Refining a Helical Minibinder Against a Cyclic Nucleotide-Binding Protein

The target was a cyclic nucleotide-binding protein from Azorhizobium, possibly a single domain of the full protein. Its binding site lay mainly along a long helix near the C-terminus and extended onto neighboring helices and a loop. All structures and outcomes described here were computed, and none was measured in an experiment.

Target sequence: MSLDQDVVLLQSVPTFRALSAEALRALAISVEERRLSPGEVLFRAGEPADCGYVVRTGRIEVFTAKGDRRAQRLEVTPGGLVGEMALILERPRPADAVAIDAATVLRIPRTTFLRVLESFPEAAVELRKLIAQRVETVLRSLDGLRDKLETPVRPPARKG

Starting binder, 63 residues in three helices: MKEKIKKLIDKFKDFAKKIMDGEGSDEEELEELVEAAKEDEELYILAQQAVFYLLVFFVLSKF

This is the structural model for those sequences.
Amino acid sequence: MSLDQDVVLLQSVPTFRALSAEALRALAISVEERRLSPGEVLFRAGEPADCGYVVRTGRIEVFTAKGDRRAQRLEVTPGGLVGEMALILERPRPADAVAIDAATVLRIPRTTFLRVLESFPEAAVELRKLIAQRVETVLRSLDGLRDKLETPVRPPARKG
Amino acid sequence: MKEKIKKLIDKFKDFAKKIMDGEGSDEEELEELVEAAKEDEELYILAQQAVFYLLVFFVLSKF
Repeated sequence: MSLDQDVVLLQSVPTFRALSAEALRALAISVEERRLSPGEVLFRAGEPADCGYVVRTGRIEVFTAKGDRRAQRLEVTPGGLVGEMALILERPRPADAVAIDAATVLRIPRTTFLRVLESFPEAAVELRKLIAQRVETVLRSLDGLRDKLETPVRPPARKG
Repeated sequence: MKEKIKKLIDKFKDFAKKIMDGEGSDEEELEELVEAAKEDEELYILAQQAVFYLLVFFVLSKF
């Protein structure tokens, strides 16, 4: 797969749209291809995480295990990002990821991603703005939950 | 129970203010708040989202 094809693939990732073409090329130079057989585990919940993945071909299922069942299932197709938290944060994987069929993914190390942000600080600014908006959205949702706890307030009983 | 949930929400908002103002983060305390929220499904989902985005914001603020 050529560098140009990898740049086009990375451009299709919504998260990476904050990156300039130059930043995307810098990222594409450092990605590593990994091939997966059907049913092969990409990662398991609780494992240390140091990278994210972009799906090039095939499909990856992301899910949380609930006993013998899979919960919160998400199918990620080509152009989708898997394990994106690990591009920024050093935290254990929150979910399992397993290939549904034969797949190829591009591995993006956290150190590579952060180095690209250092080299292209305008991308970090744009990402920070997007994340700040998401923080504000979650905070508004928390306020909504608090209001819900107070909204069906019954008048106190009168003492005679 | 309602008071415990309101107190947890207030703690999340306090941590969010500290992080957004550049005062750093205490990842262990954020995780404790998420665990405390575990028994209320709606709060737990929001708490996990809050911790994720706040920690990402903290890291991005250093660039």

In the starting model, the binder's first and third helices lay against a hydrophobic stripe running from target Leu127 to Leu149. The third also reached target Met85, Ile88 and Leu89, and salt bridges bordered the interface. A script chose the mutations, and each mutant was compared with the incumbent, the best design up to that point.

The first mutant was D40H+V51Q. Binder Asp40, in a loop, had no lasting contact with the target, and Val51 only grazed target Arg91. Predicted binding was improved, and both mutations were kept. His40 settled against target Leu145, while Gln51 remained at the fringe of Arg91. The added contact may have helped, though neither mutation was tested alone.

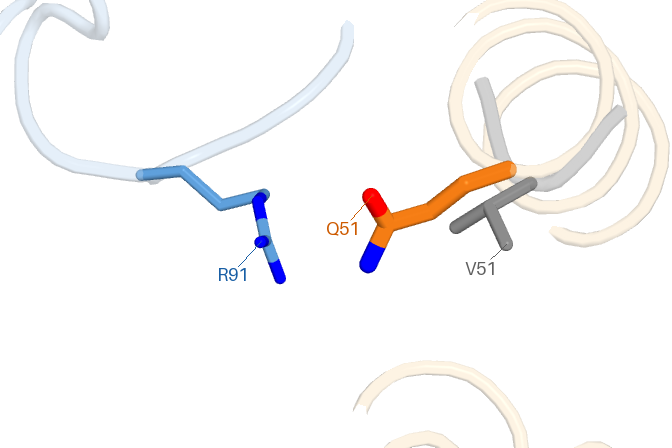
V51Q beside target Arg91, with the old side chain in gray, the new one in orange and target residues in blue. The close-ups each come from a single predicted structure, whose polar contacts are dashed; the discussion ignores those that don't recur across predictions.

In K6I+A50L+Y53D, binder Lys6 had lain along target Arg146 and Leu149 and paired with Glu150. Ala50 had just reached target Val138, and Tyr53 had covered Ile131, Arg134 and Val138. Predicted binding was essentially unchanged, so the incumbent stayed. Ile6 kept its neighbors without the salt bridge, Leu50 met Val138 and Leu139, and Asp53 traded broad coverage for a salt bridge to Arg134. Gains and losses may have cancelled.

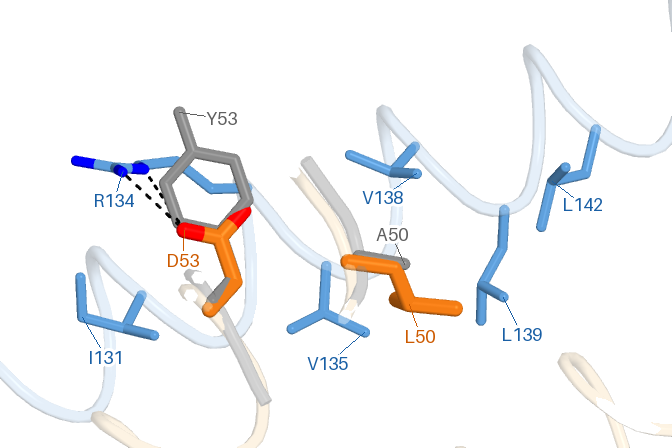
Y53D and A50L with target Ile131, Arg134, Val138 and Leu139.

D10L+L55S+L60G altered binder Asp10, which paired with target Arg146; Leu55, which touched Leu89 and Arg91; and Leu60, which rested on Leu127 and Arg128. The modelled interaction got much weaker. Leu10 could offer no charge, Ser55 retained only Leu89, and Gly60 scarcely reached Arg128. Losing hydrophobic bulk and a salt bridge together was the probable cause, and glycine may also have loosened the helix.

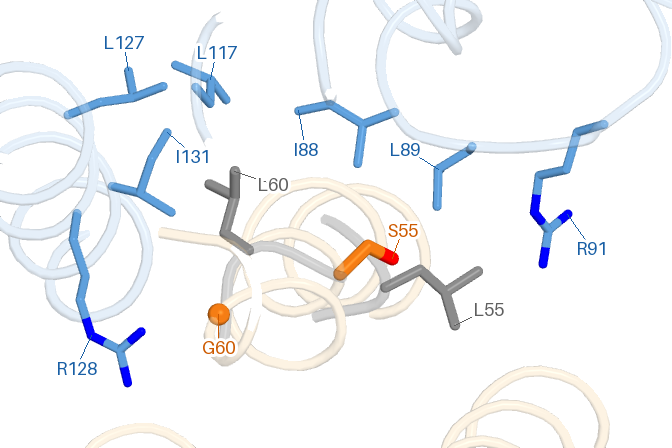
L60G and L55S with target Leu89, Arg91, Leu127 and Arg128.

I9S+H40W replaced binder Ile9, seated among target Leu142, Leu145 and Arg146, and His40, which also touched Leu145. The calculation disfavored this mutant. Ser9 only brushed Leu142 and Arg146, and Trp40 found no stable contact despite its size. Both positions thus released Leu145, which probably left this part of the stripe poorly covered.

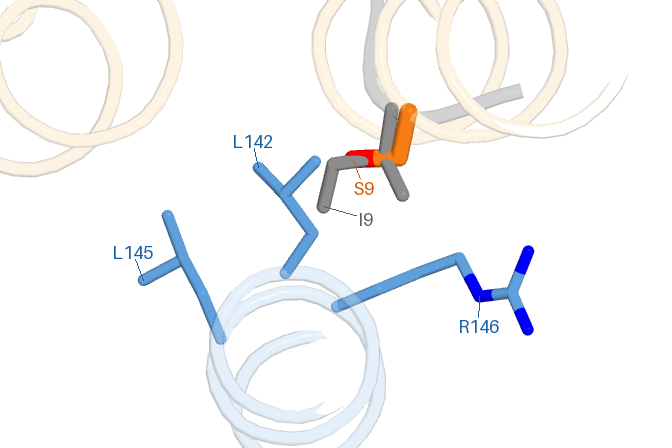
I9S with target Leu142, Leu145 and Arg146.

Next came K6H+L43V+L55K. Binder Lys6 contacted target Arg146, Leu149 and Glu150, Leu43 contacted Leu145, and Leu55 contacted Leu89 and Arg91. The calculation showed no real preference, and the incumbent was retained. His6 kept only Arg146, Val43 shifted to Leu142, and Lys55 stayed on Leu89. Several salt bridges disappeared, including those from binder Glu27 and Glu31 to target Arg91, but new contacts from binder Phe12 and Lys13 may have compensated.

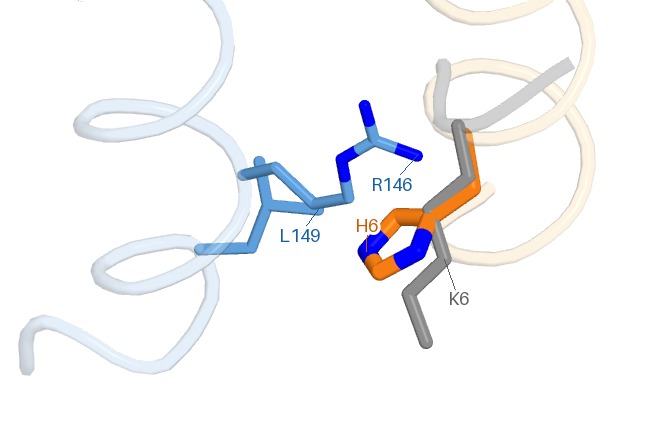
K6H with target Arg146 and Leu149, the old binder being overlaid on the new pose.

F52D+V56A+F63M changed three hydrophobic residues. Binder Phe52 had touched target Glu84 and Met85; Val56 had touched Ile88, Leu89 and Ile131; and the terminal Phe63 had touched Leu114, Leu117, Glu118 and Ala124. The modelled interaction got stronger, and this mutant became the incumbent. Asp52 stayed against Met85 and formed a salt bridge with Arg91, Ala56 kept Ile88, and Met63 held all its predecessor's partners except Ala124. Binder Tyr53 now reached Met85 as well. The new charge pair and a closer fit of smaller side chains were plausible explanations, but their shares could not be separated.

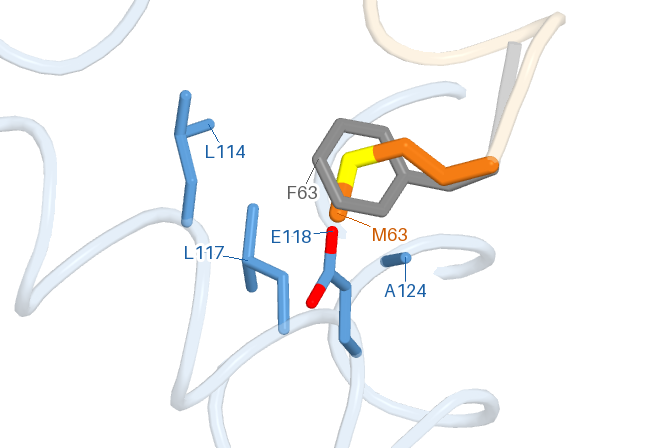
F63M with target Leu114, Leu117, Glu118 and Ala124.

L46F+Q49P+Y53S fell within the third helix. Binder Leu46 lay on target Val138, Ser141 and Leu142, Gln49 skimmed Val138, and Tyr53 spanned Met85, Ile131, Arg134 and Val138. Predicted binding was sharply reduced. Phe46 lost Val138, Pro49 made no persistent contact, and Ser53 barely reached the surface. Proline may have distorted the helix, and serine supplied neither the coverage of tyrosine nor the salt bridge seen with aspartate.

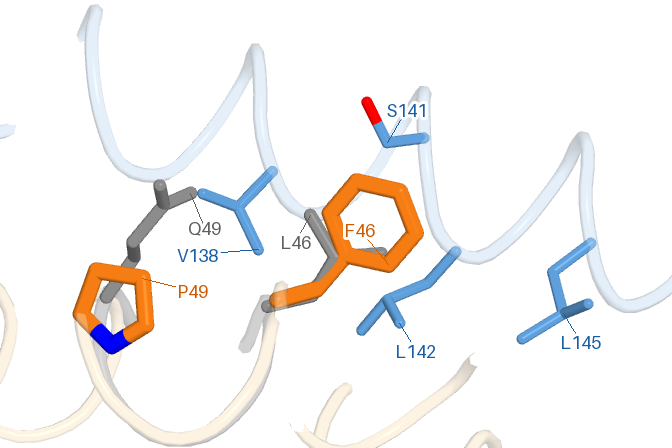
L46F and Q49P with target Val138, Ser141, Leu142 and Leu145.

In F12L+L43H+S61N, binder Phe12 and Ser61 had only glancing contacts, with target Leu142 and Arg128 respectively, while Leu43 sat on Leu145. The modelled interaction got weaker. Leu12 now touched Leu139, Asn61 touched Arg128, and His43 lay among Leu142, Leu145 and Leu149, but binder Lys6, Ile9 and Ala16 each lost a leucine partner. A polar ring among leucines, or a change in the binder's core at position 12, may have unseated the first helix.

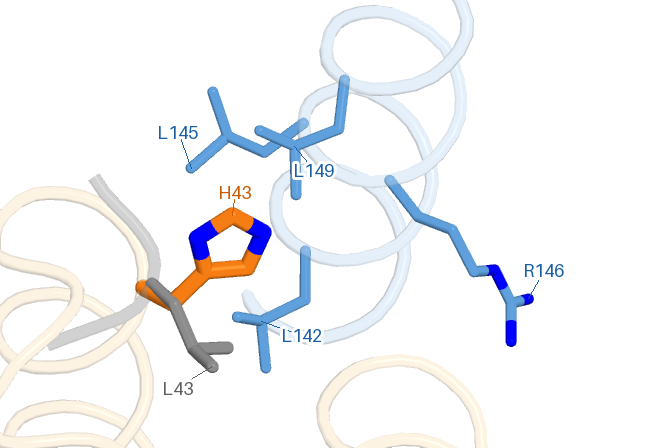
L43H with target Leu142, Leu145, Arg146 and Leu149.

E42A+A50V+L60A followed. Binder Glu42 had touched target Leu145 and paired with Lys148, Ala50 had grazed Val138, and Leu60 had lain among Ile88, Leu127 and Arg128. This combination was disfavored by the calculation. Val50 made fuller contact with Val138, but Ala42 lost the salt bridge and Ala60 retained only Arg128. Shortening position 60 again uncovered hydrophobic surface, a likely part of the cost.

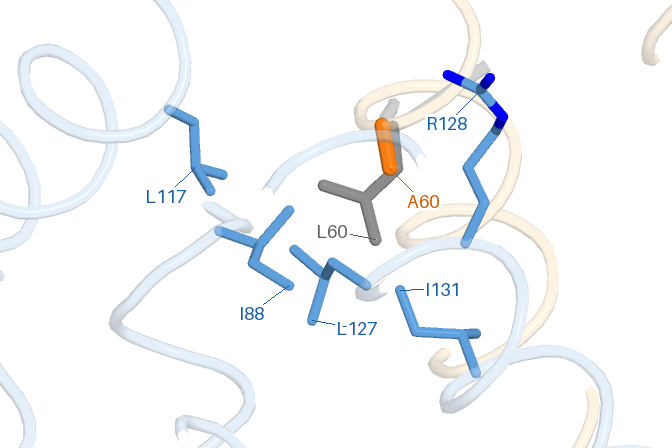
L60A with target Ile88, Leu127 and Arg128.

K2L+L46M+L60K replaced binder Lys2, which touched target Leu149; Leu46, on Val138, Ser141 and Leu142; and Leu60, on Ile88, Leu127 and Arg128. The calculation strongly disfavored it. Leu2 kept Leu149, and Met46 exchanged Val138 for Leu145. Lys60 kept its neighbors and added Ile131, while binder Met63 lost target Leu114 and Glu118. Lysine had the necessary reach, but its charge was probably costly in a hydrophobic hollow beside an arginine.

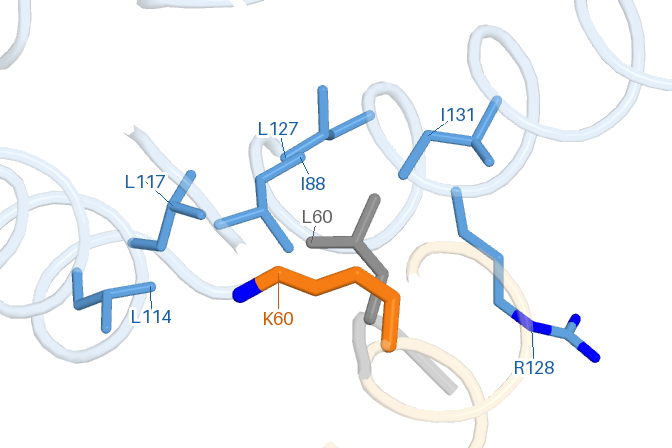
L60K with target Ile88, Leu127, Arg128 and Ile131.

In F12D+E42R+A50V, binder Phe12 and Ala50 had lightly touched target Leu142 and Val138, and Glu42 had contacted Leu145 and paired with Lys148. Predicted binding was greatly reduced. The mutant could not be placed reliably on the target, so no contacts could explain the result. Aspartate might have disrupted the binder's core, and arginine might have repelled Lys148.

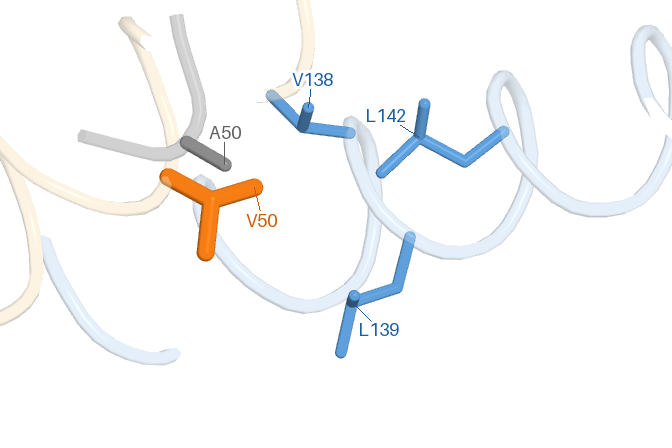
A50V with target Val138, Leu139 and Leu142.

K2R+M20L+A50L altered binder Lys2, against target Leu149; Met20, against Ala132 and Val135; and Ala50, at the margin of Val138. The calculation favored this mutant, and all three mutations were carried forward. Arg2 added a hydrogen bond to the backbone of Leu149, Leu20 kept the same partners, and Leu50 extended across Val138 and Leu139. Filling the space over the stripe probably helped, and its earlier appearance alongside K6I and Y53D may have masked that benefit.

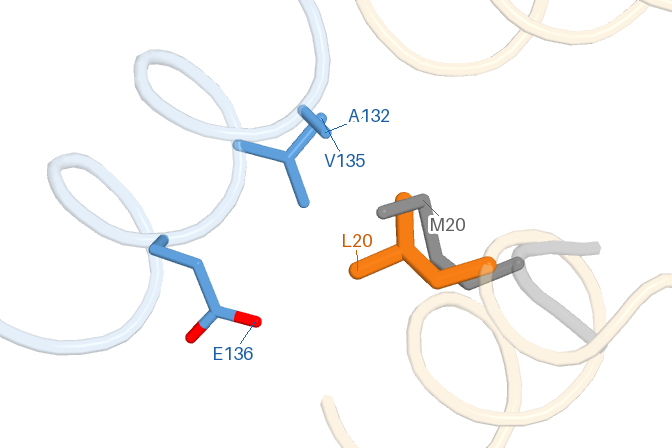
M20L with target Ala132, Val135 and Glu136.

R2K+K4M+V59I reversed one of those mutations. Binder Arg2 was bonded to the backbone of target Leu149, Lys4 had no regular partner on the target, and Val59 touched Ile88. Predicted binding hardly moved, and the incumbent stood. Lys2 touched Leu149 without the hydrogen bond, Met4 stayed clear, and Ile59 kept Ile88. This suggested that Arg2 had contributed little to the preceding gain.

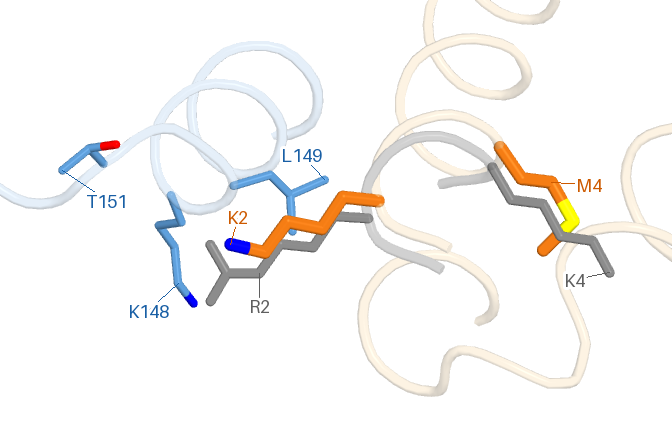
R2K and K4M with target Lys148, Leu149 and Thr151.

In E41S+L50I+M63H, binder Glu41 had paired with target Lys66, Leu50 had covered Val138 and Leu139, and Met63 had met Leu114, Leu117 and Glu118. Predicted binding was reduced. Ser41 lost contact, and Ile50 added Val135. His63 formed a hydrogen bond with Glu118 but left both leucines, probably a poor exchange for nonpolar packing.

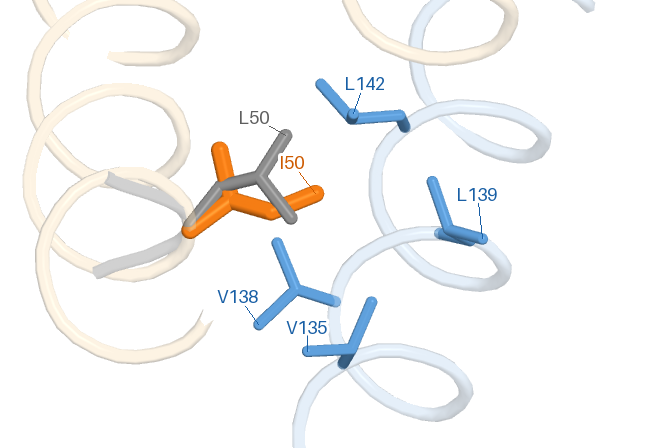
L50I with target Val135, Val138, Leu139 and Leu142.

E41K+L50I+D52P revisited binder Glu41, the partner of target Lys66, and Leu50, over Val138 and Leu139. It also replaced Asp52, which touched Met85 and Leu89 and paired with Arg91. The modelled interaction stayed about as strong, and nothing was adopted. Lys41 placed a like charge near Lys66, Ile50 again added Val135, and Pro52 kept only Met85. The contacts did not explain this tolerance. Neither salt bridge appeared essential, which pointed toward M63H as the main liability in the previous mutant.

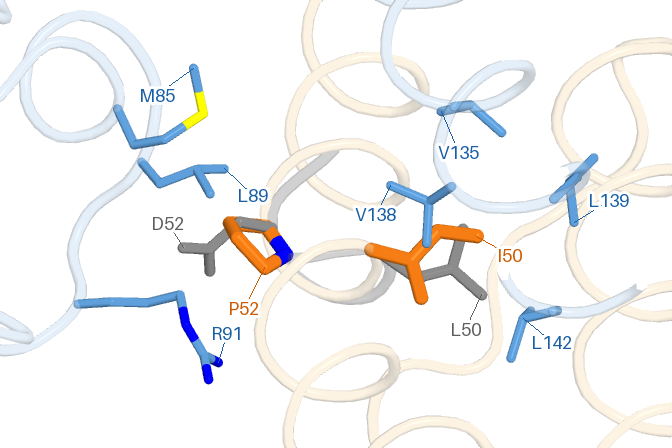
L50I and D52P with target Met85, Arg91, Val135, Val138 and Leu139.

R2V+L43A shortened binder Arg2, bonded to target Leu149, and Leu43, which leaned on Leu145. The calculation neither favored nor disfavored it, leaving the incumbent in place. Val2 still touched Leu149, while Ala43 nearly lost Leu145. Binder Ile9, His40 and Glu42 also contacted that leucine, perhaps making bulk at position 43 redundant.

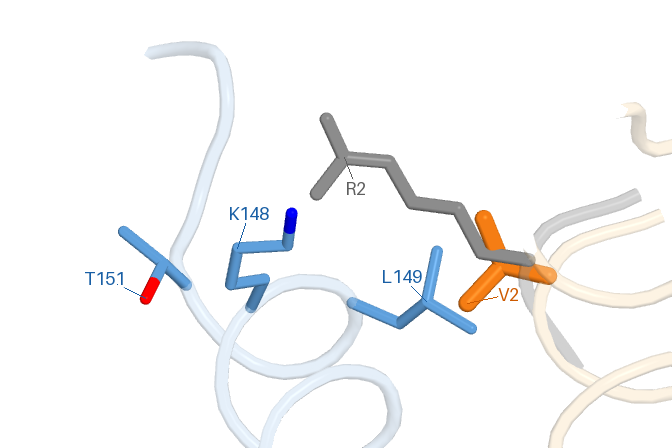
R2V with target Lys148, Leu149 and Thr151.

R2I+S61Y again replaced binder Arg2 at target Leu149, together with Ser61, which skirted Arg128. Predicted binding was about the same, so neither mutation was kept. Ile2 touched Leu149 without a hydrogen bond, and Tyr61 lay against Arg128. Both positions were probably too exposed to matter much.

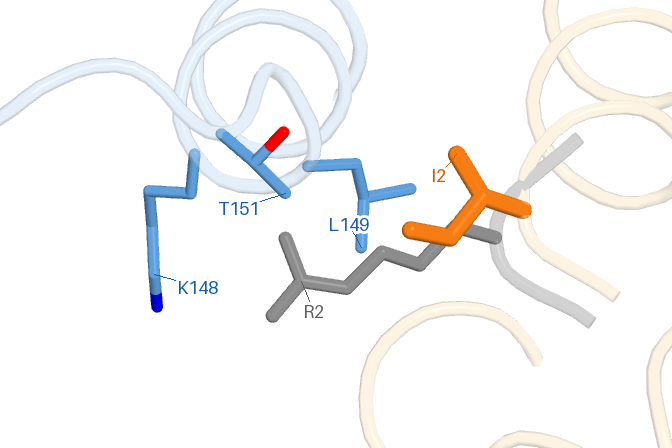
R2I with target Lys148, Leu149 and Thr151.

In K6R+F57H+L60F, binder Lys6 had contacted target Arg146 and Leu149, Phe57 had contacted Arg128 and Ala132, and Leu60 had contacted Ile88, Leu127 and Arg128. The mutant was level with the incumbent in the calculation and did not replace it. Arg6 bonded to the backbone of Leu149, His57 kept the same partners, and Phe60 additionally reached Leu117 and Ile131. Unlike glycine, alanine and lysine, phenylalanine was both large and nonpolar, which apparently suited this hollow.

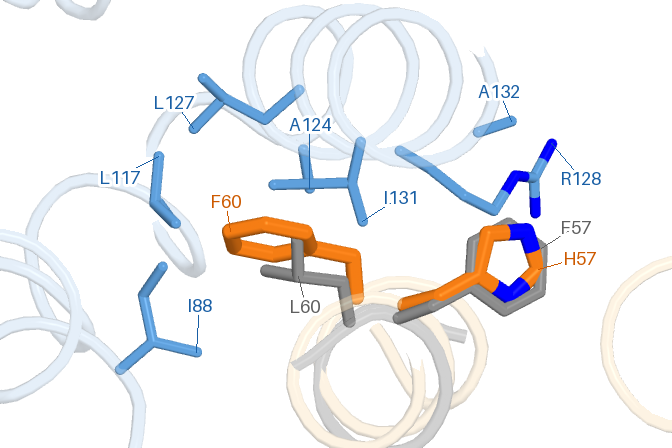
L60F and F57H with target Ile88, Leu117, Leu127, Arg128, Ile131 and Ala132.

I5N+I45Q+V59R introduced polar side chains where binder Ile5 touched target Leu149, Ile45 touched Gln72, and Val59 touched Ile88. The modelled interaction was little changed, and the incumbent remained. Asn5 drew back from Leu149, while Gln45 and Arg59 kept their partners. These positions probably lay at the rim, where polar groups could remain in water.

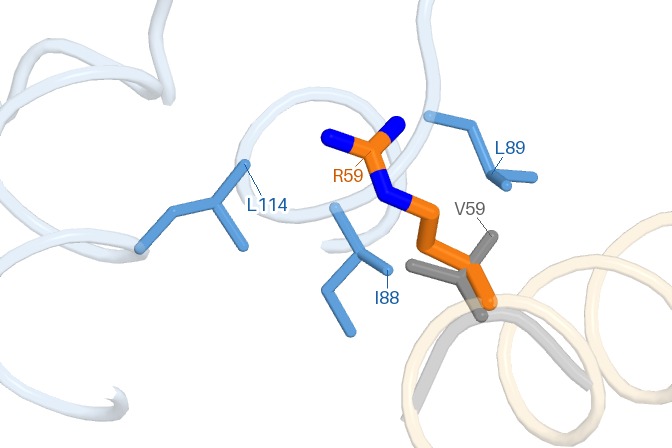
V59R with target Ile88, Leu89 and Leu114.

The best design overall was therefore K2R+M20L+D40H+A50L+V51Q+F52D+V56A+F63M. Its predicted binding was much improved over the start, and its interface was modelled with confidence. By then, binder Gln51 also formed a hydrogen bond with target Arg91.

Final binder sequence: MREKIKKLIDKFKDFAKKILDGEGSDEEELEELVEAAKEHEELYILAQQLQDYLLAFFVLSKM

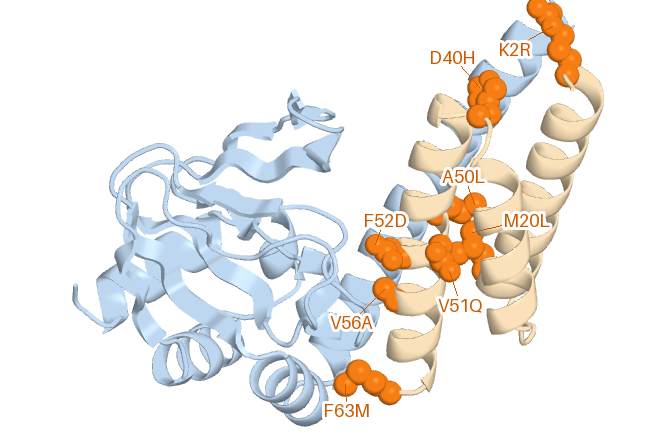
The final complex, with the target in pale blue, the binder in pale orange and side chains differing from the start as orange spheres.

Because mutations were always made in groups, the preferences of single positions remained inferences. The predictions favored nonpolar coverage of the target's long helix: isoleucine at binder position 9 against target Leu142 and Leu145, leucine at 46 and 50 over Val138, Leu139 and Leu142, and leucine at 20 against Ala132 and Val135. They also favored a large hydrophobic residue at binder position 60, near target Ile88 and Leu127, and methionine at 63 against Leu114 and Leu117. Binder Tyr53 gave broad coverage around target Ile131 and Arg134, though aspartate was tolerated there in one combination.

At the border, the favored design placed binder Asp10, Glu42 and Asp52 opposite target Arg146, Lys148 and Arg91, and His40 against Leu145, although some salt bridges could be lost without a predicted penalty. Binder positions 2, 5, 6, 45 and 59 accepted varied side chains. The calculation disfavored mutants that shrank or charged binder position 60, put serine at 9 or 53 or histidine at 43 or 63, or replaced Phe12, Glu42 or Leu46, making these the changes to avoid.